User: How does a nanobody grip a site where two bulky, largely nonpolar tryptophans sit among helices, loops and charged side chains? The target is a CoA-binding protein from Actinomycetes.

Target sequence: MIFSDPASVAVVGASDDPAKWGHWLARGALTGRDRRAVHLVNRGGGSVLSHPTVRSLSELAEAPELVVLAVPAAHVPAVVDEALAVGVRGFVGIPSGIDDRVIGRIREAGARLLGPNCLGVFDAATS

Starting nanobody: EVQLVESGGGLVQAGGSLRLSCVASGITFLSPFMAWYRQPPGNERDWVATIYLGDTAYADSVKGRFTVSRDNAKNTLYLQMNSLEPEDTATYYCWDHFYAIWGQGTLVTVSS

Modelled complex:
Amino acid sequence: MIFSDPASVAVVGASDDPAKWGHWLARGALTGRDRRAVHLVNRGGGSVLSHPTVRSLSELAEAPELVVLAVPAAHVPAVVDEALAVGVRGFVGIPSGIDDRVIGRIREAGARLLGPNCLGVFDAATS
Amino acid sequence: EVQLVESGGGLVQAGGSLRLSCVASGITFLSPFMAWYRQPPGNERDWVATIYLGDTAYADSVKGRFTVSRDNAKNTLYLQMNSLEPEDTATYYCWDHFYAIWGQGTLVTVSS
């Protein structure tokens, strides 16, 4: 229930490259920006889809309720650690192959990780 | 088990057209997030086009010539290729972003 209508969402790995998940997930999230806070995270900085980005979750004034992990699996551990440190309690994991130790850290923090098969839930939350 | 099978490839003269099909089986509905890639002989696999729900995007080299579409009743993704050039010669693959699977590929050869 909480993750079907979050008050704020961050897309980590937002991209202007239409070959990437981060492009389409950022577009979907931005369609809901009148209903919730939408943050785009791109370590390269600048803008994505003409929307400003932050370079990391720690730059946000408040922890987003939901973080979408639209980065390769190798980058997920660092993003999760940063997100947990700022108080994020909900994640959507897009890549396959997320390390079991990272999944364990999310669970130990009392947070949740949803798989990409929750796409319909994410679409409702962003639009 | 989810499988993707491409078809419609063949030999065509420059300026000609082909329509590729990618039939998905083992699922009730096509994934909302699918793409076409191509691998020219001796080269890496390059992105061609994406369909995400109802939205599409294309590589610059194919814009205006290629159109991706879907028929959910037939669980089929299409790539309509017009004004073909020899540089379009490649094995074309469909990709399902949700299941993270590739089809087997269909060869397109464009002769001058």

Expert: It has to cover those rings while finding partners for nearby polar groups. All structures and binding outcomes here are computed, not measured in an assay. Numbering is sequential along each chain, with no antibody scheme.

At the start, the binder's Phe33 and His97 lie against target Trp21, while its Phe33, Thr50, Tyr52, Asp55 and Ala57 surround target Trp24. Binder Asp55 also forms a salt bridge with target Arg27.

User: Could swapping the binder's Pro32 to Ile boost binding?

Expert: No, it is predicted to reduce binding. Pro32, in CDR1, only grazes target Leu119, yet the mutant has no reliable placement on the target. Proline's rigid ring may help shape the loop.

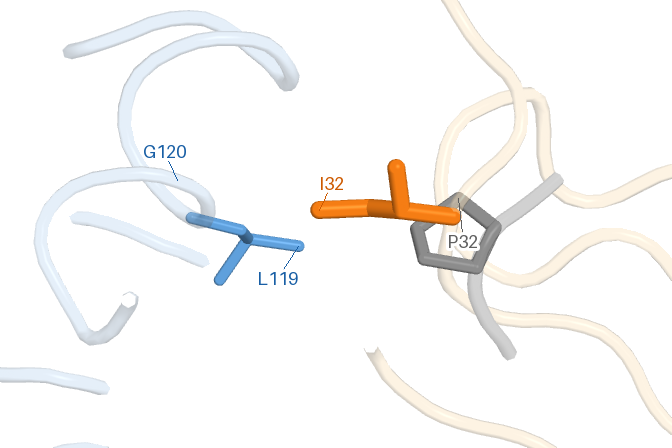
Binder Pro32 to Ile, with the old side chain gray, the new one orange, and target Leu119 and Gly120 blue. The close-ups each come from a single predicted structure, whose polar contacts are dashed; the description keeps to bonds found in a majority of the models.

User: If Ala100 became Asp, would the binder be stronger or weaker?

Expert: Weaker, by prediction. This CDR3 alanine has no consistent contact with the target, and the mutant's binding position is uncertain, so contacts don't explain the loss.

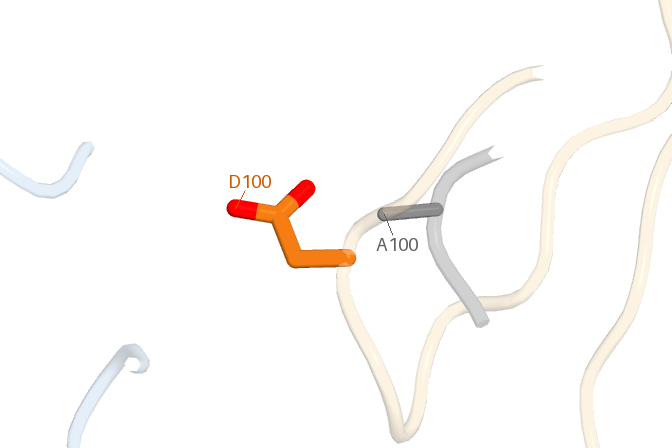
Binder Ala100 to Asp, with no target residue close enough to draw.

User: Does binder Thr50 to Tyr strengthen or weaken the complex?

Expert: It greatly weakens the modelled complex. Thr50, in CDR2, hydrogen-bonds to the backbone of target Pro18 and rests against target Trp24. The mutant finds no convincing fit, perhaps because the large ring lacks room.

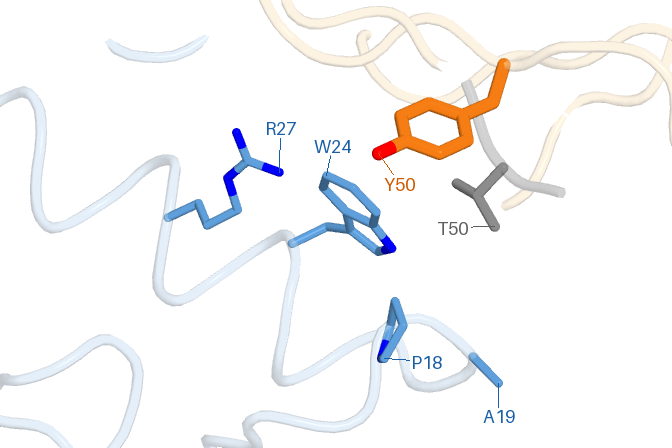
Binder Thr50 to Tyr, with target Pro18, Ala19, Trp24 and Arg27.

User: Could Phe33 to Gly raise the binder's affinity?

Expert: Yes, predicted binding improves greatly, making this the best design so far. In CDR1, Phe33 lies against target Trp21 and Trp24, whereas glycine only brushes Trp21. The binder shifts: its Ala35 and Thr50 now meet Trp21, and its Tyr37 hydrogen-bonds to that residue, while its Phe98 leaves target Pro116 and Asn117. Removing the ring probably lets Trp21 settle against the framework. Gly33 is carried forward.

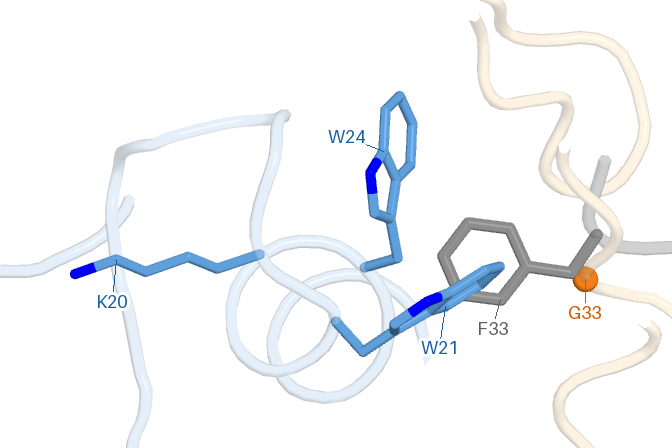
Binder Phe33 to Gly, with target Lys20, Trp21 and Trp24.

User: Would His97 to Tyr make that binder stronger or weaker?

Expert: Weaker, in the predictions. His97, in CDR3, touches target Trp21 and Leu25. Tyrosine keeps Trp21 and hydrogen-bonds to the backbone of target Ala19, but the binder moves. Despite new contacts, including with target Pro95 and Pro116, its Ala35, Tyr37 and Thr50 all lose Trp21, which may be the greater cost.

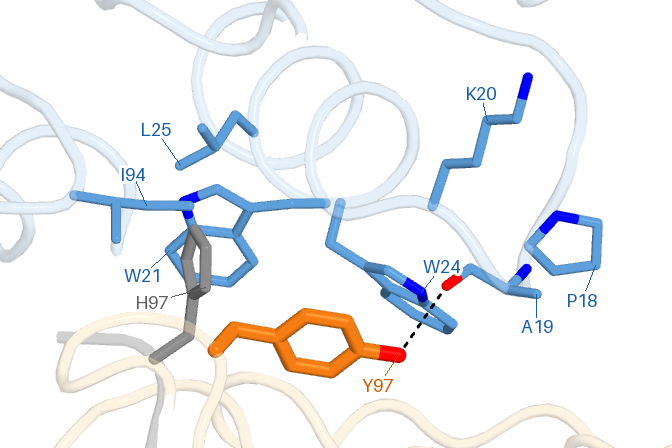
Binder His97 to Tyr, with target residues including Ala19, Trp21 and Leu25.

User: Does binder Tyr52 to His tighten or loosen the complex?

Expert: It is predicted to loosen it a great deal. Tyr52, in CDR2, spans target Trp24 and Gly28, while histidine reaches only Trp24. Binder Phe98 gains target Asn117, but binder Ala35 and His97 lose target Trp21 and Leu25, respectively. The smaller, more polar ring probably covers this helix less well.

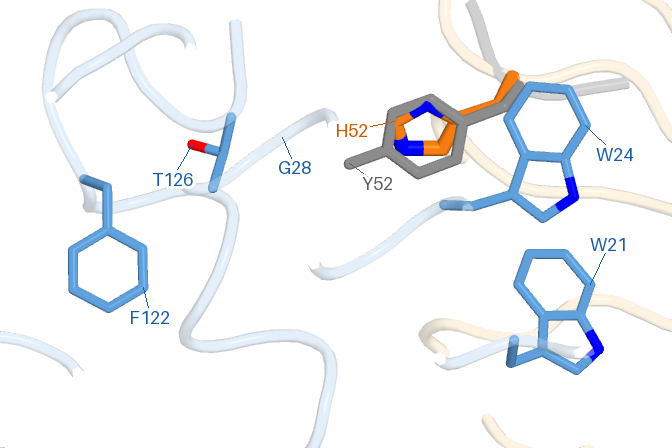
Binder Tyr52 to His, with target residues including Trp24, Gly28 and Phe122.

User: Could binder His97 to Gln improve binding?

Expert: No, computed binding falls. Glutamine keeps the contact with target Trp21 but not Leu25. Binder Tyr52 also loses target Gly28, although binder Phe98 gains target Pro116. A flexible amide may fill this space less well than histidine's flat ring.

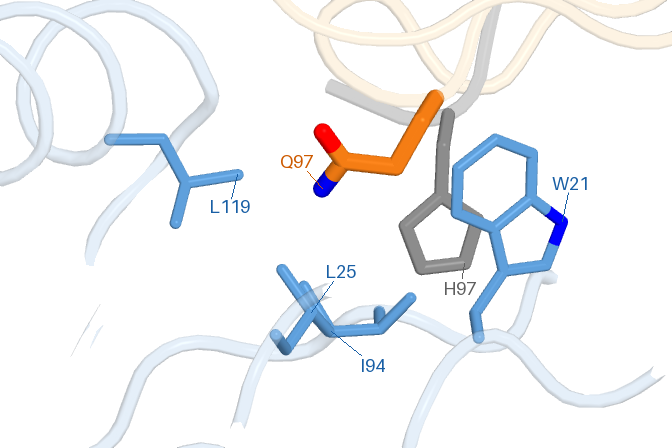
Binder His97 to Gln, with target Trp21, Leu25, Ile94 and Leu119.

User: If Gly33 became Ile, would you call the binder stronger or weaker?

Expert: Much weaker, as modelled. Glycine just skims target Trp21, and with isoleucine no dependable arrangement emerges. The branched side chain plausibly takes up room that the tryptophan needs.

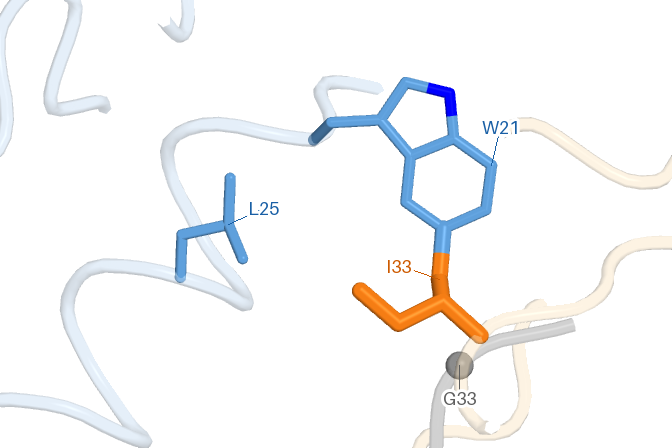
Binder Gly33 to Ile, with target Trp21 and Leu25.

User: Does binder Trp95 to Phe strengthen or weaken the complex?

Expert: It weakens the predicted complex. At the base of CDR3, either ring touches target Trp21. With phenylalanine, however, binder Tyr37 loses its hydrogen bond to Trp21, and binder Tyr52 and His97 lose target Gly28 and Leu25, respectively. The larger ring may keep the surrounding interface aligned.

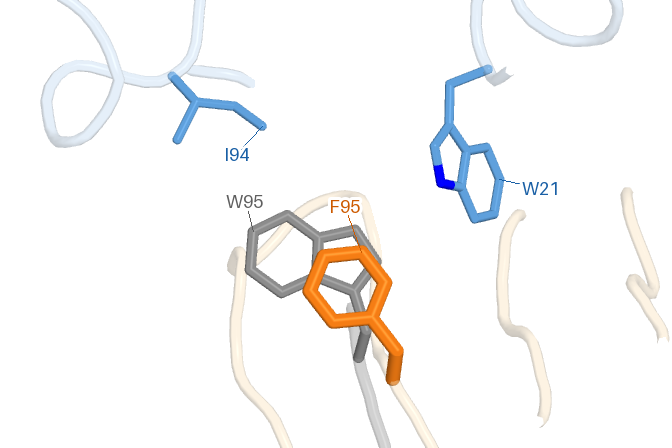
Binder Trp95 to Phe, with target Trp21 and Ile94.

User: Could Tyr52 to Lys boost the binder's affinity?

Expert: No, a large drop is expected. Tyrosine covers target Trp24 and Gly28, while the lysine mutant cannot be placed with confidence. A flexible, charged chain seems a poor substitute for a broad aromatic face.

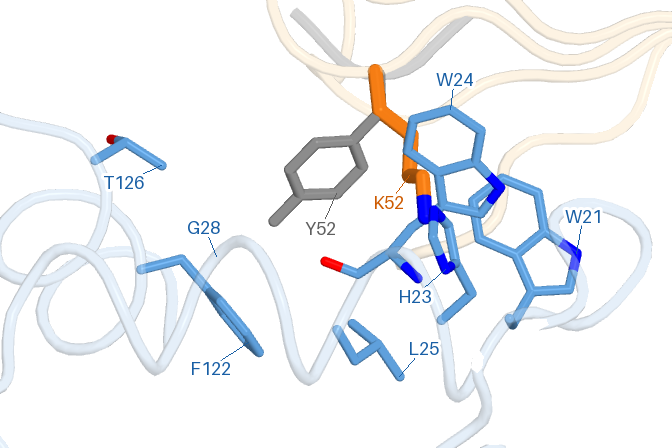
Binder Tyr52 to Lys, laid onto the earlier design's pose, with target residues including Trp24 and Gly28.

User: Would Ala57 to Val give a stronger or weaker binder?

Expert: A far weaker one, by prediction. Ala57, in CDR2, sits against target Pro18 and Trp24. The mutant has no clear binding position, suggesting that this spot is too tight for valine's extra bulk.

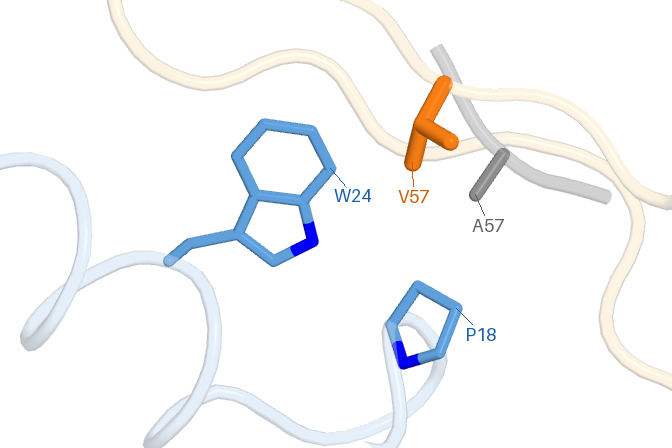
Binder Ala57 to Val, with target Pro18 and Trp24.

User: Does binder Gly33 to Pro help or hurt the complex?

Expert: It hurts predicted binding. Where glycine only brushes target Trp21, proline presses on target Trp24 and Leu25. The binder shifts, reaching target Pro95, Pro116 and the backbone of Leu119, but its Ala35, Tyr37 and Thr50 let go of Trp21. Like phenylalanine and isoleucine, proline seems to occupy space better left open.

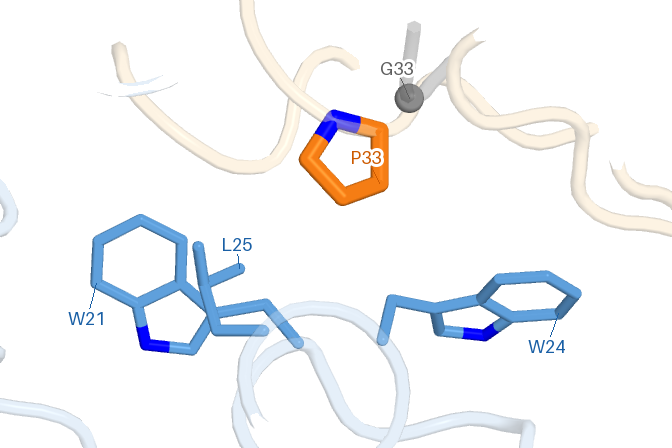
Binder Gly33 to Pro, with target Trp21, Trp24 and Leu25.

User: Could binder Trp95 to Leu enhance binding?

Expert: No, modelled binding declines. Tryptophan leans on target Trp21, but leucine makes no lasting target contact. Binder Tyr52 picks up Trp21, while binder Ala35, Tyr37 and Thr50 lose it. Together with the phenylalanine mutant, this suggests that the position needs reach as well as nonpolar character.

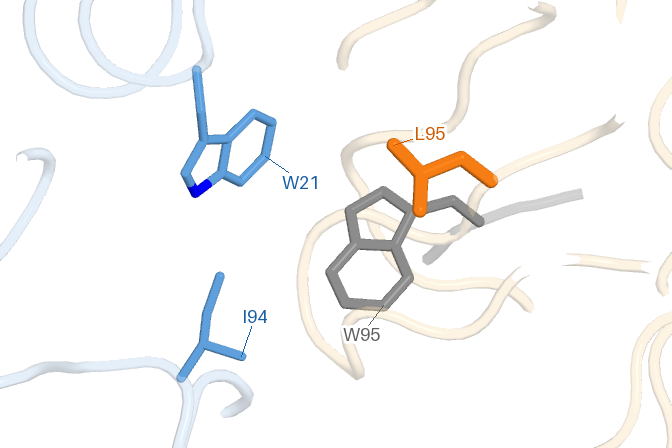
Binder Trp95 to Leu, with target Trp21 and Ile94.

User: If Thr50 became Gln, would the binder be stronger or weaker?

Expert: Much weaker, the predictions say. In the best design so far, Thr50 touches both target Trp21 and Trp24; with glutamine, the binder's placement is unresolved. As with tyrosine here, a longer side chain probably crowds the site.

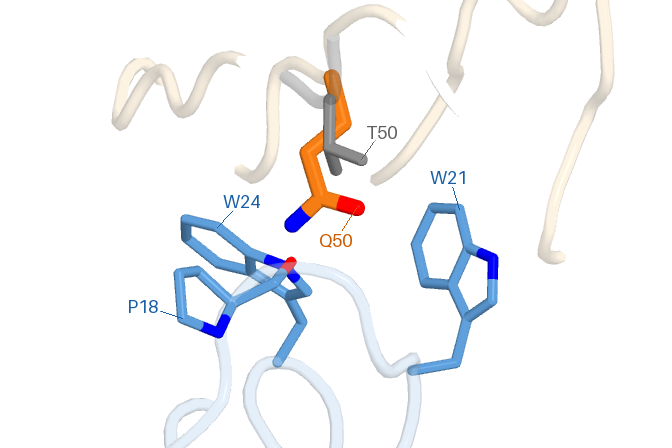
Binder Thr50 to Gln, laid onto the earlier design's pose, with target Pro18, Trp21 and Trp24.

User: Does binder Tyr52 to Thr strengthen or weaken the complex?

Expert: It sharply weakens the computed complex, leaving no trustworthy pose. Threonine is probably too short to span target Trp24 and Gly28. Like histidine and lysine, it lacks tyrosine's broad ring.

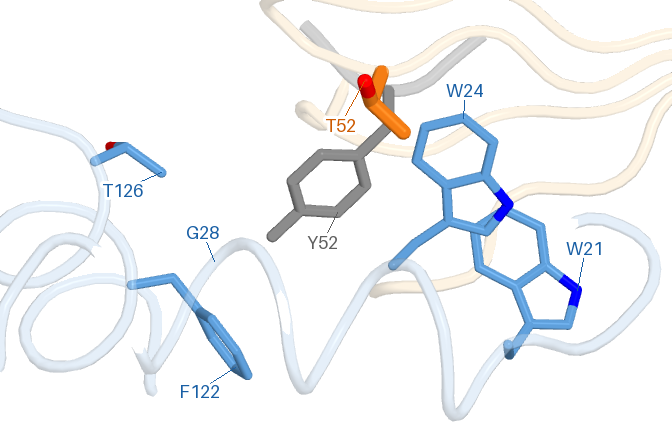
Binder Tyr52 to Thr, laid onto the earlier design's pose, with target residues including Trp24 and Gly28.

User: Could binder His97 to Gly boost binding?

Expert: No, it is expected to reduce binding. Histidine meets target Trp21 and Leu25, whereas glycine hardly reaches Trp21. Binder Tyr52 gains that tryptophan, but binder Ala35, Tyr37 and Thr50 lose it. Of the residues tried here, histidine seems best shaped to bridge Trp21 and Leu25.

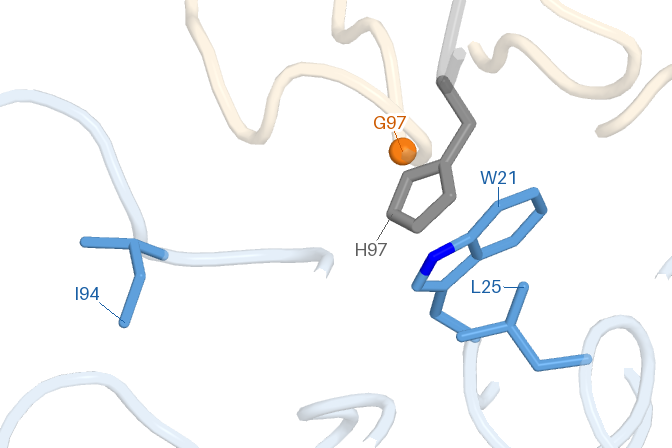
Binder His97 to Gly, with target Trp21, Leu25 and Ile94.

User: Would Leu30 to Arg leave the binder stronger or weaker?

Expert: Stronger, by prediction, and the swap is kept. Leu30, in CDR1, has no regular partner on the target, while arginine forms a salt bridge with target Asp123. Binder Phe98 gains a backbone-to-backbone hydrogen bond with target Asn117, though binder Ala35 loses target Trp21. The long, positive side chain probably helps by reaching a negative charge that leucine cannot pair with.

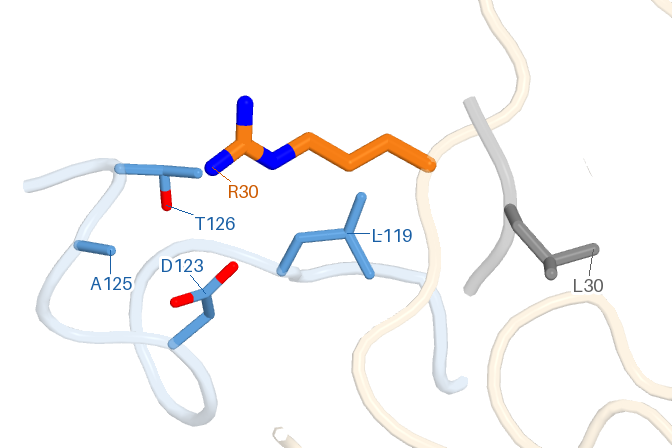
Binder Leu30 to Arg, with target Leu119, Asp123, Ala125 and Thr126.

User: Which design is best overall?

Expert: The one combining Phe33 to Gly with Leu30 to Arg. It is predicted to bind far better than the start, and its interface is modelled with confidence.

Final nanobody: EVQLVESGGGLVQAGGSLRLSCVASGITFRSPGMAWYRQPPGNERDWVATIYLGDTAYADSVKGRFTVSRDNAKNTLYLQMNSLEPEDTATYYCWDHFYAIWGQGTLVTVSS

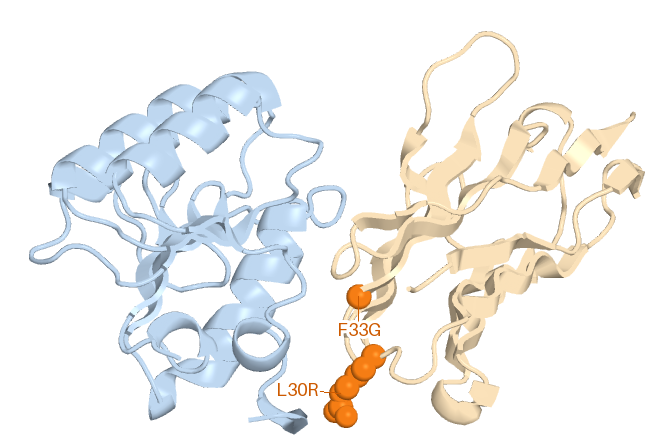
The whole final complex, with the target pale blue, the binder pale orange, and the changed binder residues Arg30 and Gly33 as orange spheres.

User: What does this target want from a binder?

Expert: The predictions favor a close fit around its two tryptophans. For target Trp21, that means open space at binder Gly33, a hydrogen bond from binder Tyr37, and the rings of binder Trp95 and His97, which also reach target Ile94 and Leu25, respectively. For target Trp24, it means a broad aromatic at binder Tyr52 and compact side chains at binder Thr50 and Ala57.

Around that core, the favored design pairs binder Arg30 with target Asp123, and binder Asp55 with target Arg27. Its Trp47 covers target Pro18 and Ala19, its Phe98 meets target Leu25 and Phe122, and its Tyr52 hydrogen-bonds to the backbone of that phenylalanine.

On the binder, the predictions argue against added bulk at positions 33, 50 and 57, smaller side chains at 95, and the tested replacements for Tyr52, His97, Pro32 and Ala100. They also suggest that new contacts elsewhere are a poor trade if they disturb the fit around target Trp21.